# Nanobody variants against a bacterial MarR family regulator

A tryptophan in a loop is the landmark of this site on a bacterial MarR family transcriptional regulator. Around it lie a second tryptophan, a pair of lysines and a helical surface rich in acidic side chains. All structures and binding outcomes here are computed, and none has been measured.

Target sequence: MAVKIARIYDAKEEKGVRVLTDRVWPRGVSKEDANLDHWLKEVAPTSDLRKWFNHDPQLFGAFKEKYEKELRENDDQKEAFEELKQIVKESKQDVLLLFAAKDTEHNQAVILKDLLDNQ

Starting nanobody: EVQLVESGGGLVQPGRSLTLSCAASGFTVSDKDMGWYRQAPGKQRELVAAILFGGPEYADSVKGRFTISRDNAKNSIYLQMNSLRPEDTALYYCARIFNPFTLRVKVWGQGTQVTVSS

Predicted starting complex, target first:
């Protein structure tokens, strides 16, 4: 089994355990079309961190460090990340981390995949 | 520490109304999935009402009679229960739902008893 990431708008046909990693529900996606197995919204960056990052690729290095700190120290995010790790450990299928952001290279799902691959 | 404290339970006659309150501490309810569950003696705990990402959802047995609501200023949720029936008798729990697709509960309150009897 592998951890994969995909933009939710592009992943309708992608198979596996489908986990939304955004804090807010993606605009224009119905619950039926999302076909989620999990929504771990607490695993997402805090609203303050997401606003600070503001999709700026030049901030991604600092964003990654701040987000990893949140995952270690914020009780809700820590628990959500532990649940995500357990989902991956127990899965018999690939786990698909879904995100809404247009930038497919600079988002929280990229960071989560890296953490899960290196544990 | 995270806590949910229910109040407002009691003994009421059939056809009457009751409002349950749930005060949260240790987290903010405004952006959380929240719900009310109940457990009658000898039965499994069941979802009664929830505020999820798509809005309020209700068990079929309470639709049209119960209303869930949220007051962000008081960091609280409520369950307005109208037209109460004897079968609504149960221990009612406030819950913070952590995964709205599996309905996994992160935090339970202690429960408040509602008894509907003549």
């Amino acid at each position: 089994m592998a951890v994969k990431i995909a933009r939710i708008y592009d992943a309708k046909e992608e198979k596996g355990v489908r986990v939304l990693t955004d804090r807010v529900w993606p605009r224009g996606v119905s619950k039926e079309d999302a076909n989620l197995d999990h929504w771990l919204k607490e695993v997402a960056p805090t609203s303050d961190l997401r606003k600070w990052f503001n999709h700026d690729p030049q901030l991604f290095g600092a964003f990654k460090e701040k987000y990893e700190k949140e995952l270690r120290e914020n009780d809700d995010q820590k628990e959500a990340f532990e649940e995500l790790k357990q989902i991956v450990k127990e899965s018999k299928q690939d786990v698909l981390l879904l995100f809404a952001a247009k930038d497919t290279e600079h988002n929280q799902a990229v960071i989560l995949k890296d953490l899960l691959d290196n544990q | 520490e995270v806590q949910l404290v229910e109040s407002g339970g009691g003994l009421v006659q059939p056809g009457r109304s009751l409002t349950l309150s749930c005060a949260a501490s240790g987290f903010t309810v405004s952006d959380k999935d929240m719900g009310w569950y109940r457990q009658a003696p000898g039965k499994q705990r069941e979802l009664v009402a929830a505020i999820l990402f798509g809005g309020p959802e209700y068990a079929d047995s309470v639709k049209g009679r119960f209303t869930i609501s949220r007051d962000n200023a008081k960091n609280s949720i409520y369950l307005q229960m109208n037209s109460l029936r004897p079968e609504d008798t149960a221990l009612y729990y406030c819950a913070r739902i952590f995964n709205p697709f599996t309905l996994r509960v992160k935090v339970w309150g202690q429960g408040t008893q509602v008894t509907v009897s003549s």

Numbering runs sequentially along each chain and follows no antibody scheme, and the landmark is target Trp39. Each candidate is built on the incumbent, the best design so far, and its swaps carry forward only if it replaces that design.

1. Phe98Gln makes a CDR3 position polar where the ring lies against target Glu42, Glu79 and Ala80. Binding with this swap is predicted to worsen, and the starting design stays. The candidate has no reliable placement on the target, so the cause is uncertain, but in this background glutamine may not repay the lost ring packing.

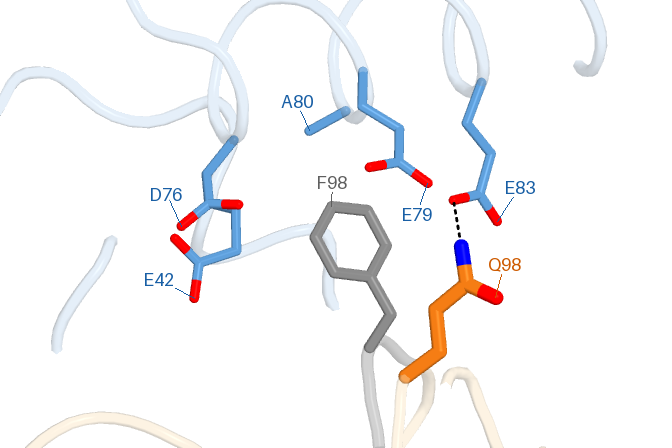
Phe98Gln beside target Glu42, Glu79 and Ala80, with the old side chain gray, the new one orange and target residues blue. Dashes in these pictures mark polar contacts in a single prediction; the description keeps to bonds found in a majority of the models.

2. Phe101Tyr and Arg104Lys alter CDR3, where the phenylalanine touches target Trp25, Lys31, Leu36 and Trp39, and the arginine forms salt bridges with target Glu79 and Glu83. There is reason to expect that the pair makes binding weaker. No dependable complex emerges. The added hydroxyl may be awkward to bury, or lysine may span two acids less well than arginine.

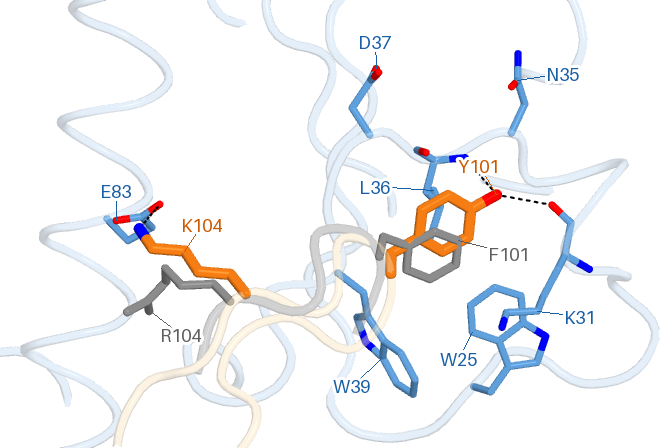
Phe101Tyr and Arg104Lys with target Trp25, Leu36, Trp39 and Glu83.

3. Phe98Asp puts a short acid in place of the ring resting on target Glu42, Glu79 and Ala80. As a result, predicted affinity is lost. The new contacts are uncertain, but repulsion from the target's glutamates is a plausible cause.

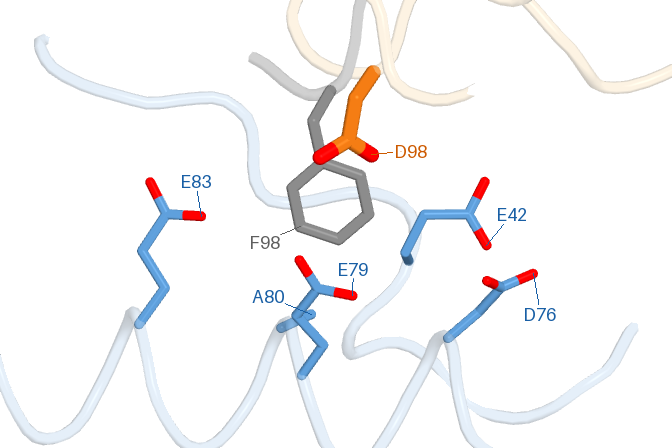
Phe98Asp among target Glu42, Asp76, Glu79 and Glu83.

4. Phe98His and Asn99Met change that same ring and its CDR3 neighbor, which hydrogen-bonds to target His38. Modelled binding with these swaps worsens, and the nanobody's position is unresolved. Methionine cannot reproduce the amide's hydrogen bonding and histidine is less hydrophobic than phenylalanine, so either could contribute.

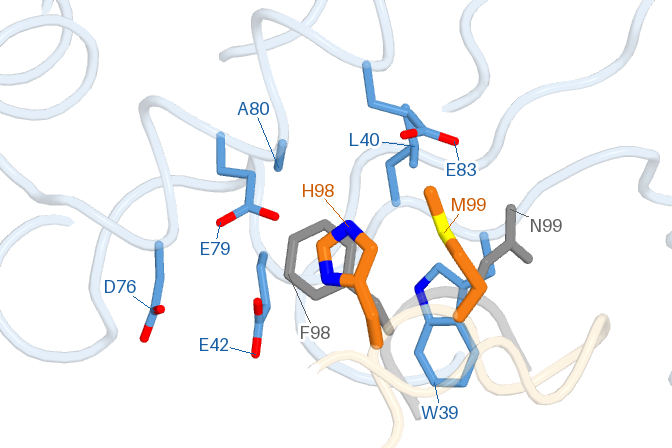
Phe98His and Asn99Met with target Trp39, Leu40, Glu42 and Glu79.

5. Phe53Val in CDR2 and Phe101Trp in CDR3 resize two rings that share target Trp25, Lys31 and Trp39. There is reason to expect stronger binding, and this candidate becomes the incumbent. Binder Val53 reaches only target Trp39, while Trp101 keeps its predecessor's partners. Elsewhere, binder Lys32 gains a salt bridge to target Asp76 but sits near the like-charged Arg23, and binder Asn99 loses its hydrogen bond. The larger indole may offset the smaller valine, though this comparison cannot separate them.

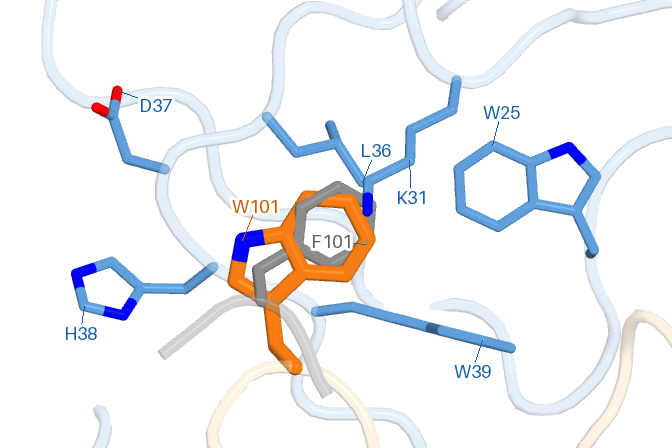
Phe101Trp against target Trp25, Lys31, Leu36 and Trp39.

6. Val53Phe returns a ring to CDR2, where valine touches only target Trp39. As a result, computed affinity is gained, and the swap carries forward. The ring recovers target Trp25 and Lys31, probably covering nonpolar surface that valine cannot reach. The incumbent now differs from the start only by Phe101Trp, which isolates that swap as favorable in this background.

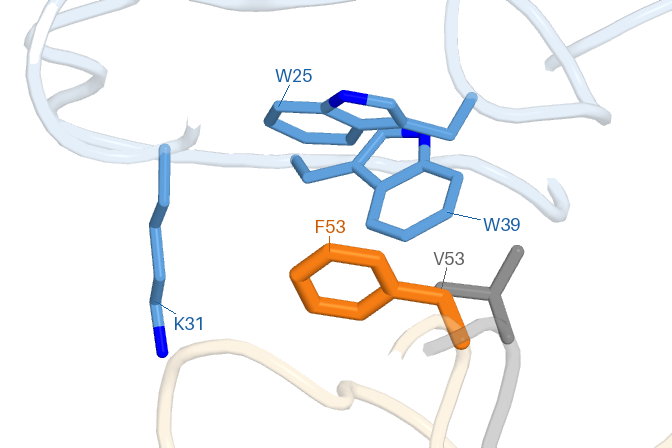
Val53Phe beside target Trp25, Lys31 and Trp39.

7. Phe53Trp enlarges the ring on target Trp25, Lys31 and Trp39, while Arg96Lys shortens a CDR3 residue paired with target Glu42 and Asp76. Binding with the two is predicted to worsen. The tryptophan keeps the same partners, but the lysine bridges only to Asp76. The missing salt bridge is the likelier cost, although the bulkier ring may share the blame.

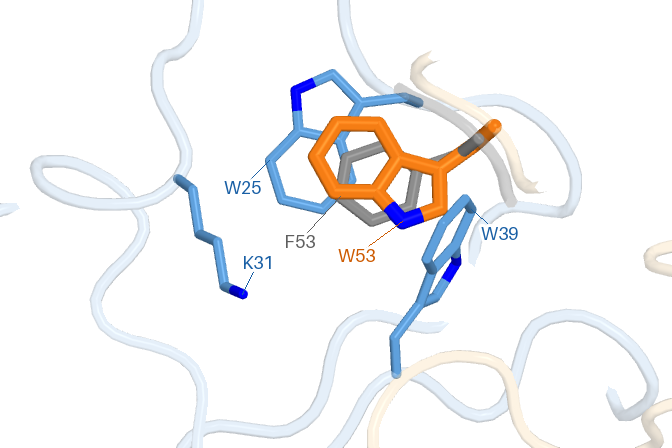
Phe53Trp beside target Trp25, Lys31 and Trp39.

8. Phe98Gln and Lys106Arg both face the acidic helices from CDR3. The ring touches target Glu42, Asp76, Glu79 and Ala80, and the lysine pairs with target Asp75, Asp76 and Glu79. The swaps are expected to make binding stronger, and both enter the incumbent. Binder Gln98 lies against target Glu79 and Ala80 and hydrogen-bonds to Glu83, while binder Arg106 pairs with target Asp76 and leans on Glu79. Binder Asn99 regains target His38 and meets Leu40, though binder Lys32 and Arg104 each lose a salt bridge. The new hydrogen bonds may outweigh those losses. Since Phe98Gln alone sets the starting design back, its value appears to depend on Arg106, Trp101 or both.

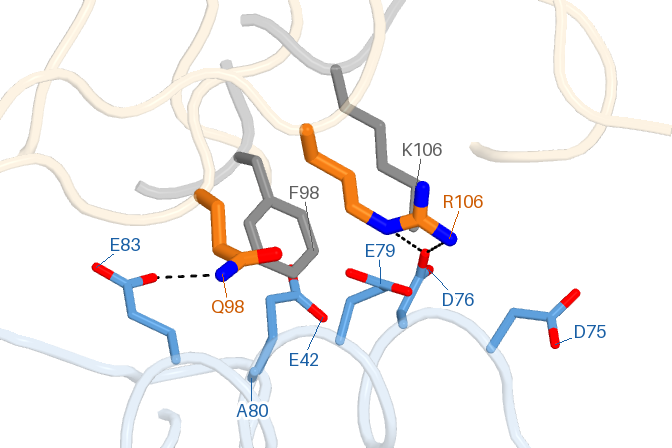
Phe98Gln and Lys106Arg facing target Asp76, Glu79, Ala80 and Glu83.

9. Asn99Gly and Trp101Leu trim two CDR3 side chains. The asparagine hydrogen-bonds to target His38 and Glu83, while the tryptophan covers target Trp25, Lys31 and Leu36 through Trp39 and bonds to the Leu36 backbone. As a result of the swaps, much predicted affinity is lost. No trustworthy arrangement is found. Glycine may loosen the loop as well as removing hydrogen bonds, and leucine's share is unclear.

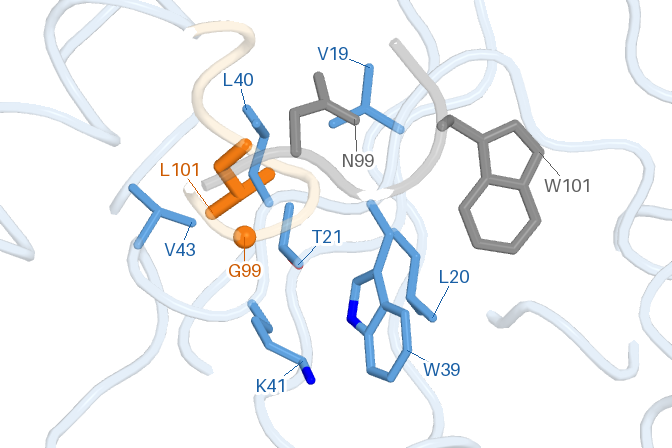
Asn99Gly and Trp101Leu laid onto the earlier design's pose, near target Trp39, Leu40 and Lys41.

10. Asp33Trp in CDR1 and Arg106His in CDR3 replace residues that form salt bridges with target Lys41 and Asp76, respectively. Modelled binding with this pair worsens sharply, leaving no settled complex. Giving up two charge pairs is a likely cause, and the indole may also crowd the interface.

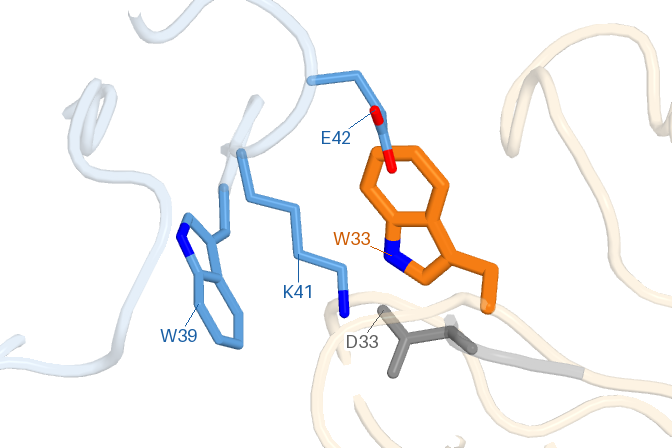
Asp33Trp near target Trp39, Lys41 and Glu42.

11. Thr102Ile changes a CDR3 residue that only grazes target Asp37, His38 and Glu83. There is reason to expect that it makes binding weaker. Isoleucine settles against target His38, and binder Arg104 regains its salt bridge with target Glu83, so the contacts do not explain the result.

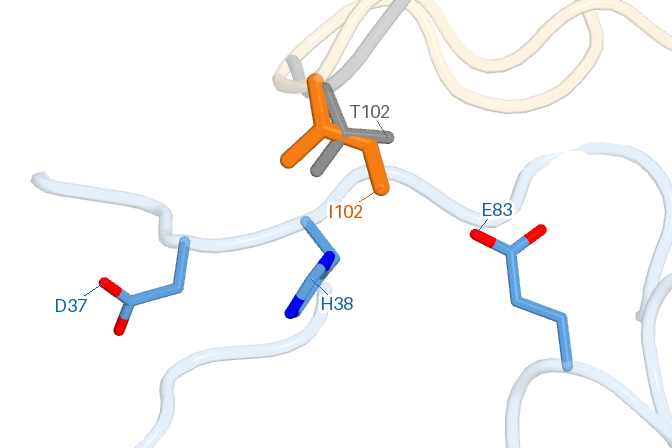
Thr102Ile beside target Asp37, His38 and Glu83.

12. Gln98Lys and Pro100Ile replace the amide bonded to target Glu83 and the CDR3 proline resting on target Trp39. As a result, computed affinity falls steeply. The binding geometry is undetermined. Proline may hold the loop in shape, and lysine may fit poorly despite its complementary charge.

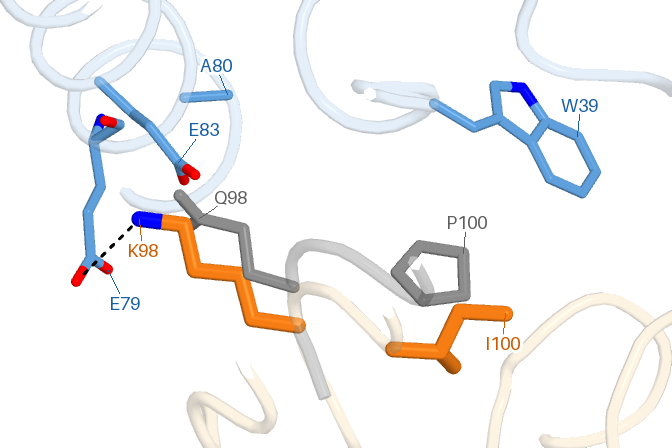
Gln98Lys and Pro100Ile with target Trp39, Glu79, Ala80 and Glu83.

13. Asp33Tyr and Phe53Tyr alter the acid paired with target Lys41 and the ring against target Trp25 and Trp39. Binding with the two tyrosines is predicted to worsen greatly, and no convincing complex forms. Loss of the salt bridge is a reasonable suspect, but a hydroxyl among the target's tryptophans could also be costly.

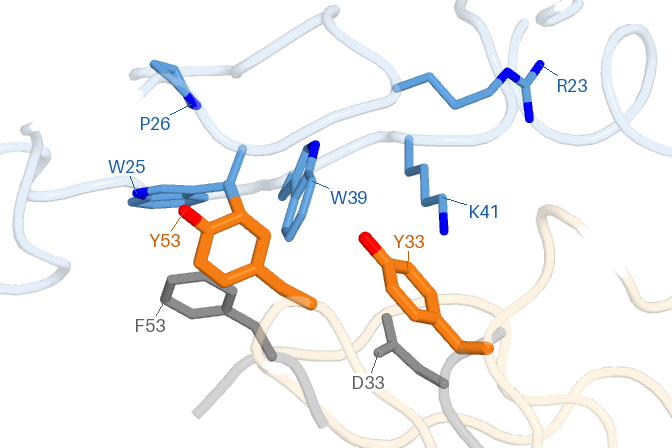
Asp33Tyr and Phe53Tyr with target Arg23, Trp25, Trp39 and Lys41.

14. Gln98Arg puts a long cation where glutamine touches target Glu79 and Ala80 and bonds to Glu83. There is reason to expect far weaker binding. The candidate cannot be placed with confidence. Because the charge should suit these acids, the result suggests that size and hydrogen-bond geometry matter more here.

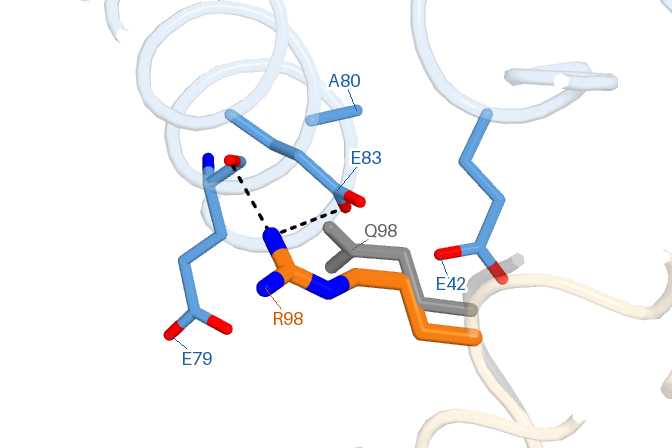
Gln98Arg among target Glu42, Glu79, Ala80 and Glu83.

15. Asn99Leu and Arg106Tyr replace the amide bonded to target His38 and Glu83 and the cation paired with target Asp76. As a result, a large loss of affinity is predicted. The new contacts are unresolved, but leucine cannot make the side-chain hydrogen bonds and tyrosine cannot make the salt bridge, which may explain the drop.

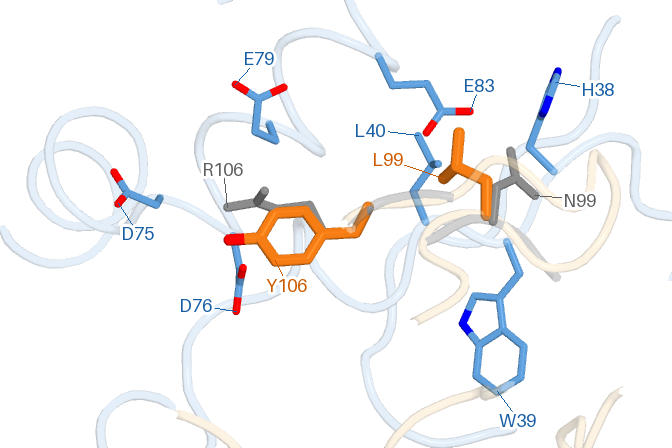
Asn99Leu and Arg106Tyr laid onto the earlier design's pose, near target His38, Asp76, Glu79 and Glu83.

16. Gly55Glu changes a CDR2 position with no lasting target contact, and Trp101Val shrinks the indole spanning target Trp25, Lys31 and Leu36 through Trp39. Predicted binding with these swaps improves, and both join the incumbent. Binder Glu55 finds no regular partner, while Val101 sits on target Leu36, Asp37 and His38. Binder Asn99 now packs against target His38 and bonds to the Trp39 backbone, although binder Lys32 loses target Glu42. The smaller side chain may let CDR3 seat more closely, but a longer-range effect of the added charge cannot be excluded.

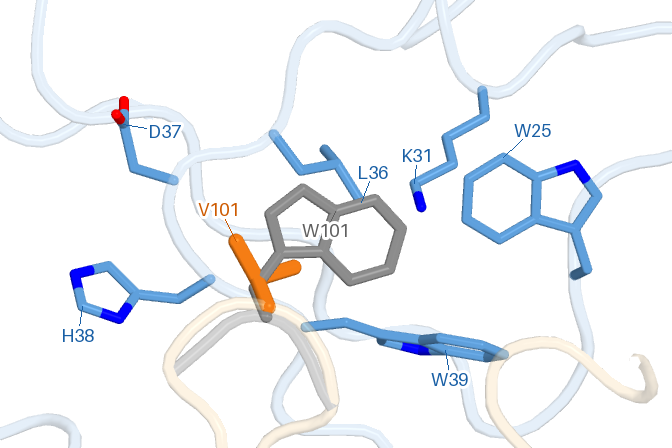
Trp101Val with target Trp25, Leu36, Asp37, His38 and Trp39.

17. Phe53Gly removes the ring on target Trp25, Lys31 and Trp39, and Arg96Glu reverses the charge facing target Glu42 and Asp76. There is reason to expect that they make binding much weaker. No credible docking remains, plausibly because lost packing and acid-to-acid repulsion add together.

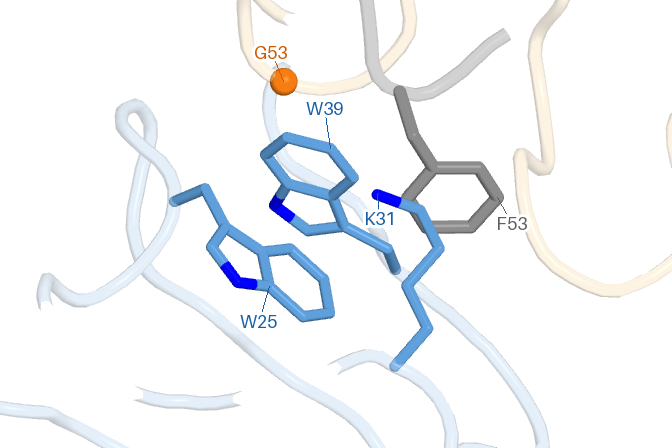
Phe53Gly beside target Trp25, Lys31 and Trp39.

18. Asn99Arg and Pro100Ile replace the asparagine bonded to target His38, Glu83 and the Trp39 backbone, and the proline lying on that tryptophan. As a result, much of the modelled affinity is lost. The complex is poorly defined. Arginine is probably too long for the amide's network, and losing proline may reshape the loop.

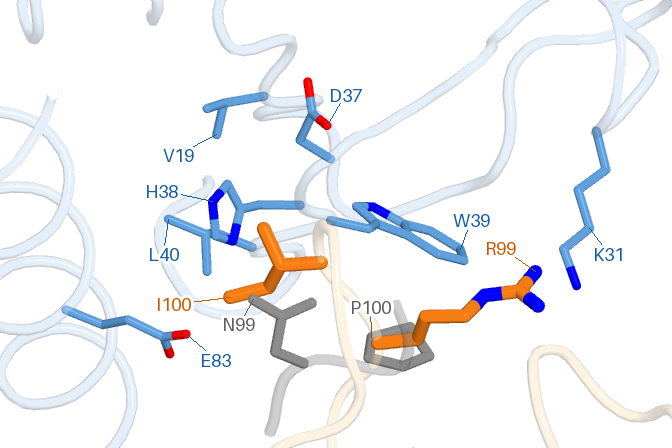
Asn99Arg and Pro100Ile laid onto the earlier design's pose, near target His38, Trp39, Leu40 and Glu83.

19. Val101Ile adds one carbon to the side chain on target Leu36, Asp37 and His38. Binding with this swap is predicted to hold about level, so the incumbent keeps valine. Isoleucine also reaches target Trp39, while binder Arg104 loses a hydrogen bond to target Gln86, and the two effects may cancel.

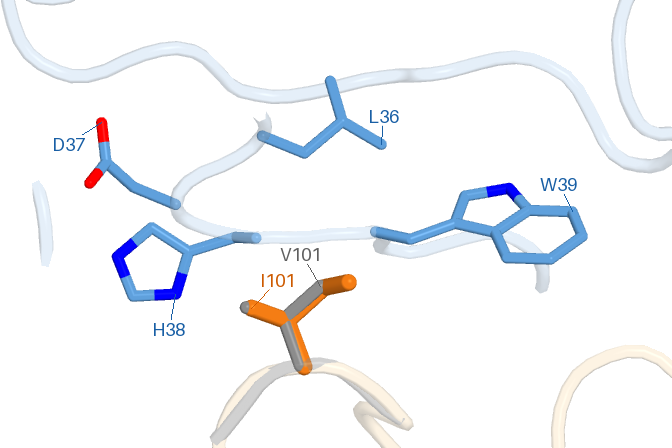
Val101Ile against target Leu36, Asp37, His38 and Trp39.

The best design overall is candidate 16, which differs from the start by Gly55Glu, Phe98Gln, Phe101Val and Lys106Arg. Its predicted binding is far better than the start's, and its interface is modelled with confidence.

Final nanobody: EVQLVESGGGLVQPGRSLTLSCAASGFTVSDKDMGWYRQAPGKQRELVAAILFGEPEYADSVKGRFTISRDNAKNSIYLQMNSLRPEDTALYYCARIQNPVTLRVRVWGQGTQVTVSS

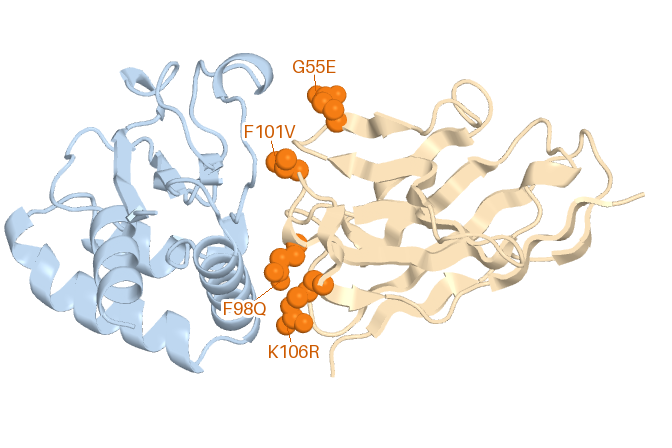
The whole final complex, with the target pale blue, the binder pale orange and side chains that differ from the start as orange spheres.

The predictions favor a binder that packs around target Trp39 and matches the charges on either side. Phenylalanine at binder position 53 covers target Trp25, Lys31 and Trp39 better than valine does, and binder Pro100 also rests on Trp39. Position 101 need not be aromatic: tryptophan beats phenylalanine in the starting background, but valine or isoleucine serves in the final one. Binder Asn99 links the target's loop to Glu83 through hydrogen bonds, with a neutral glutamine beside it at 98, favored in the company of Arg106. The preferred charge pattern sets binder Arg96 against target Glu42 and Asp76, binder Arg106 against target Asp76, and binder Asp33 and Glu57 against target Lys41 and Lys31, respectively.

The predictions disfavor a charge of either sign at binder position 98 and isoleucine at 102. Every candidate that replaces binder Asp33, Arg96, Asn99 or Pro100 also falls behind, so these are sensible residues to keep, although each is changed only alongside another swap.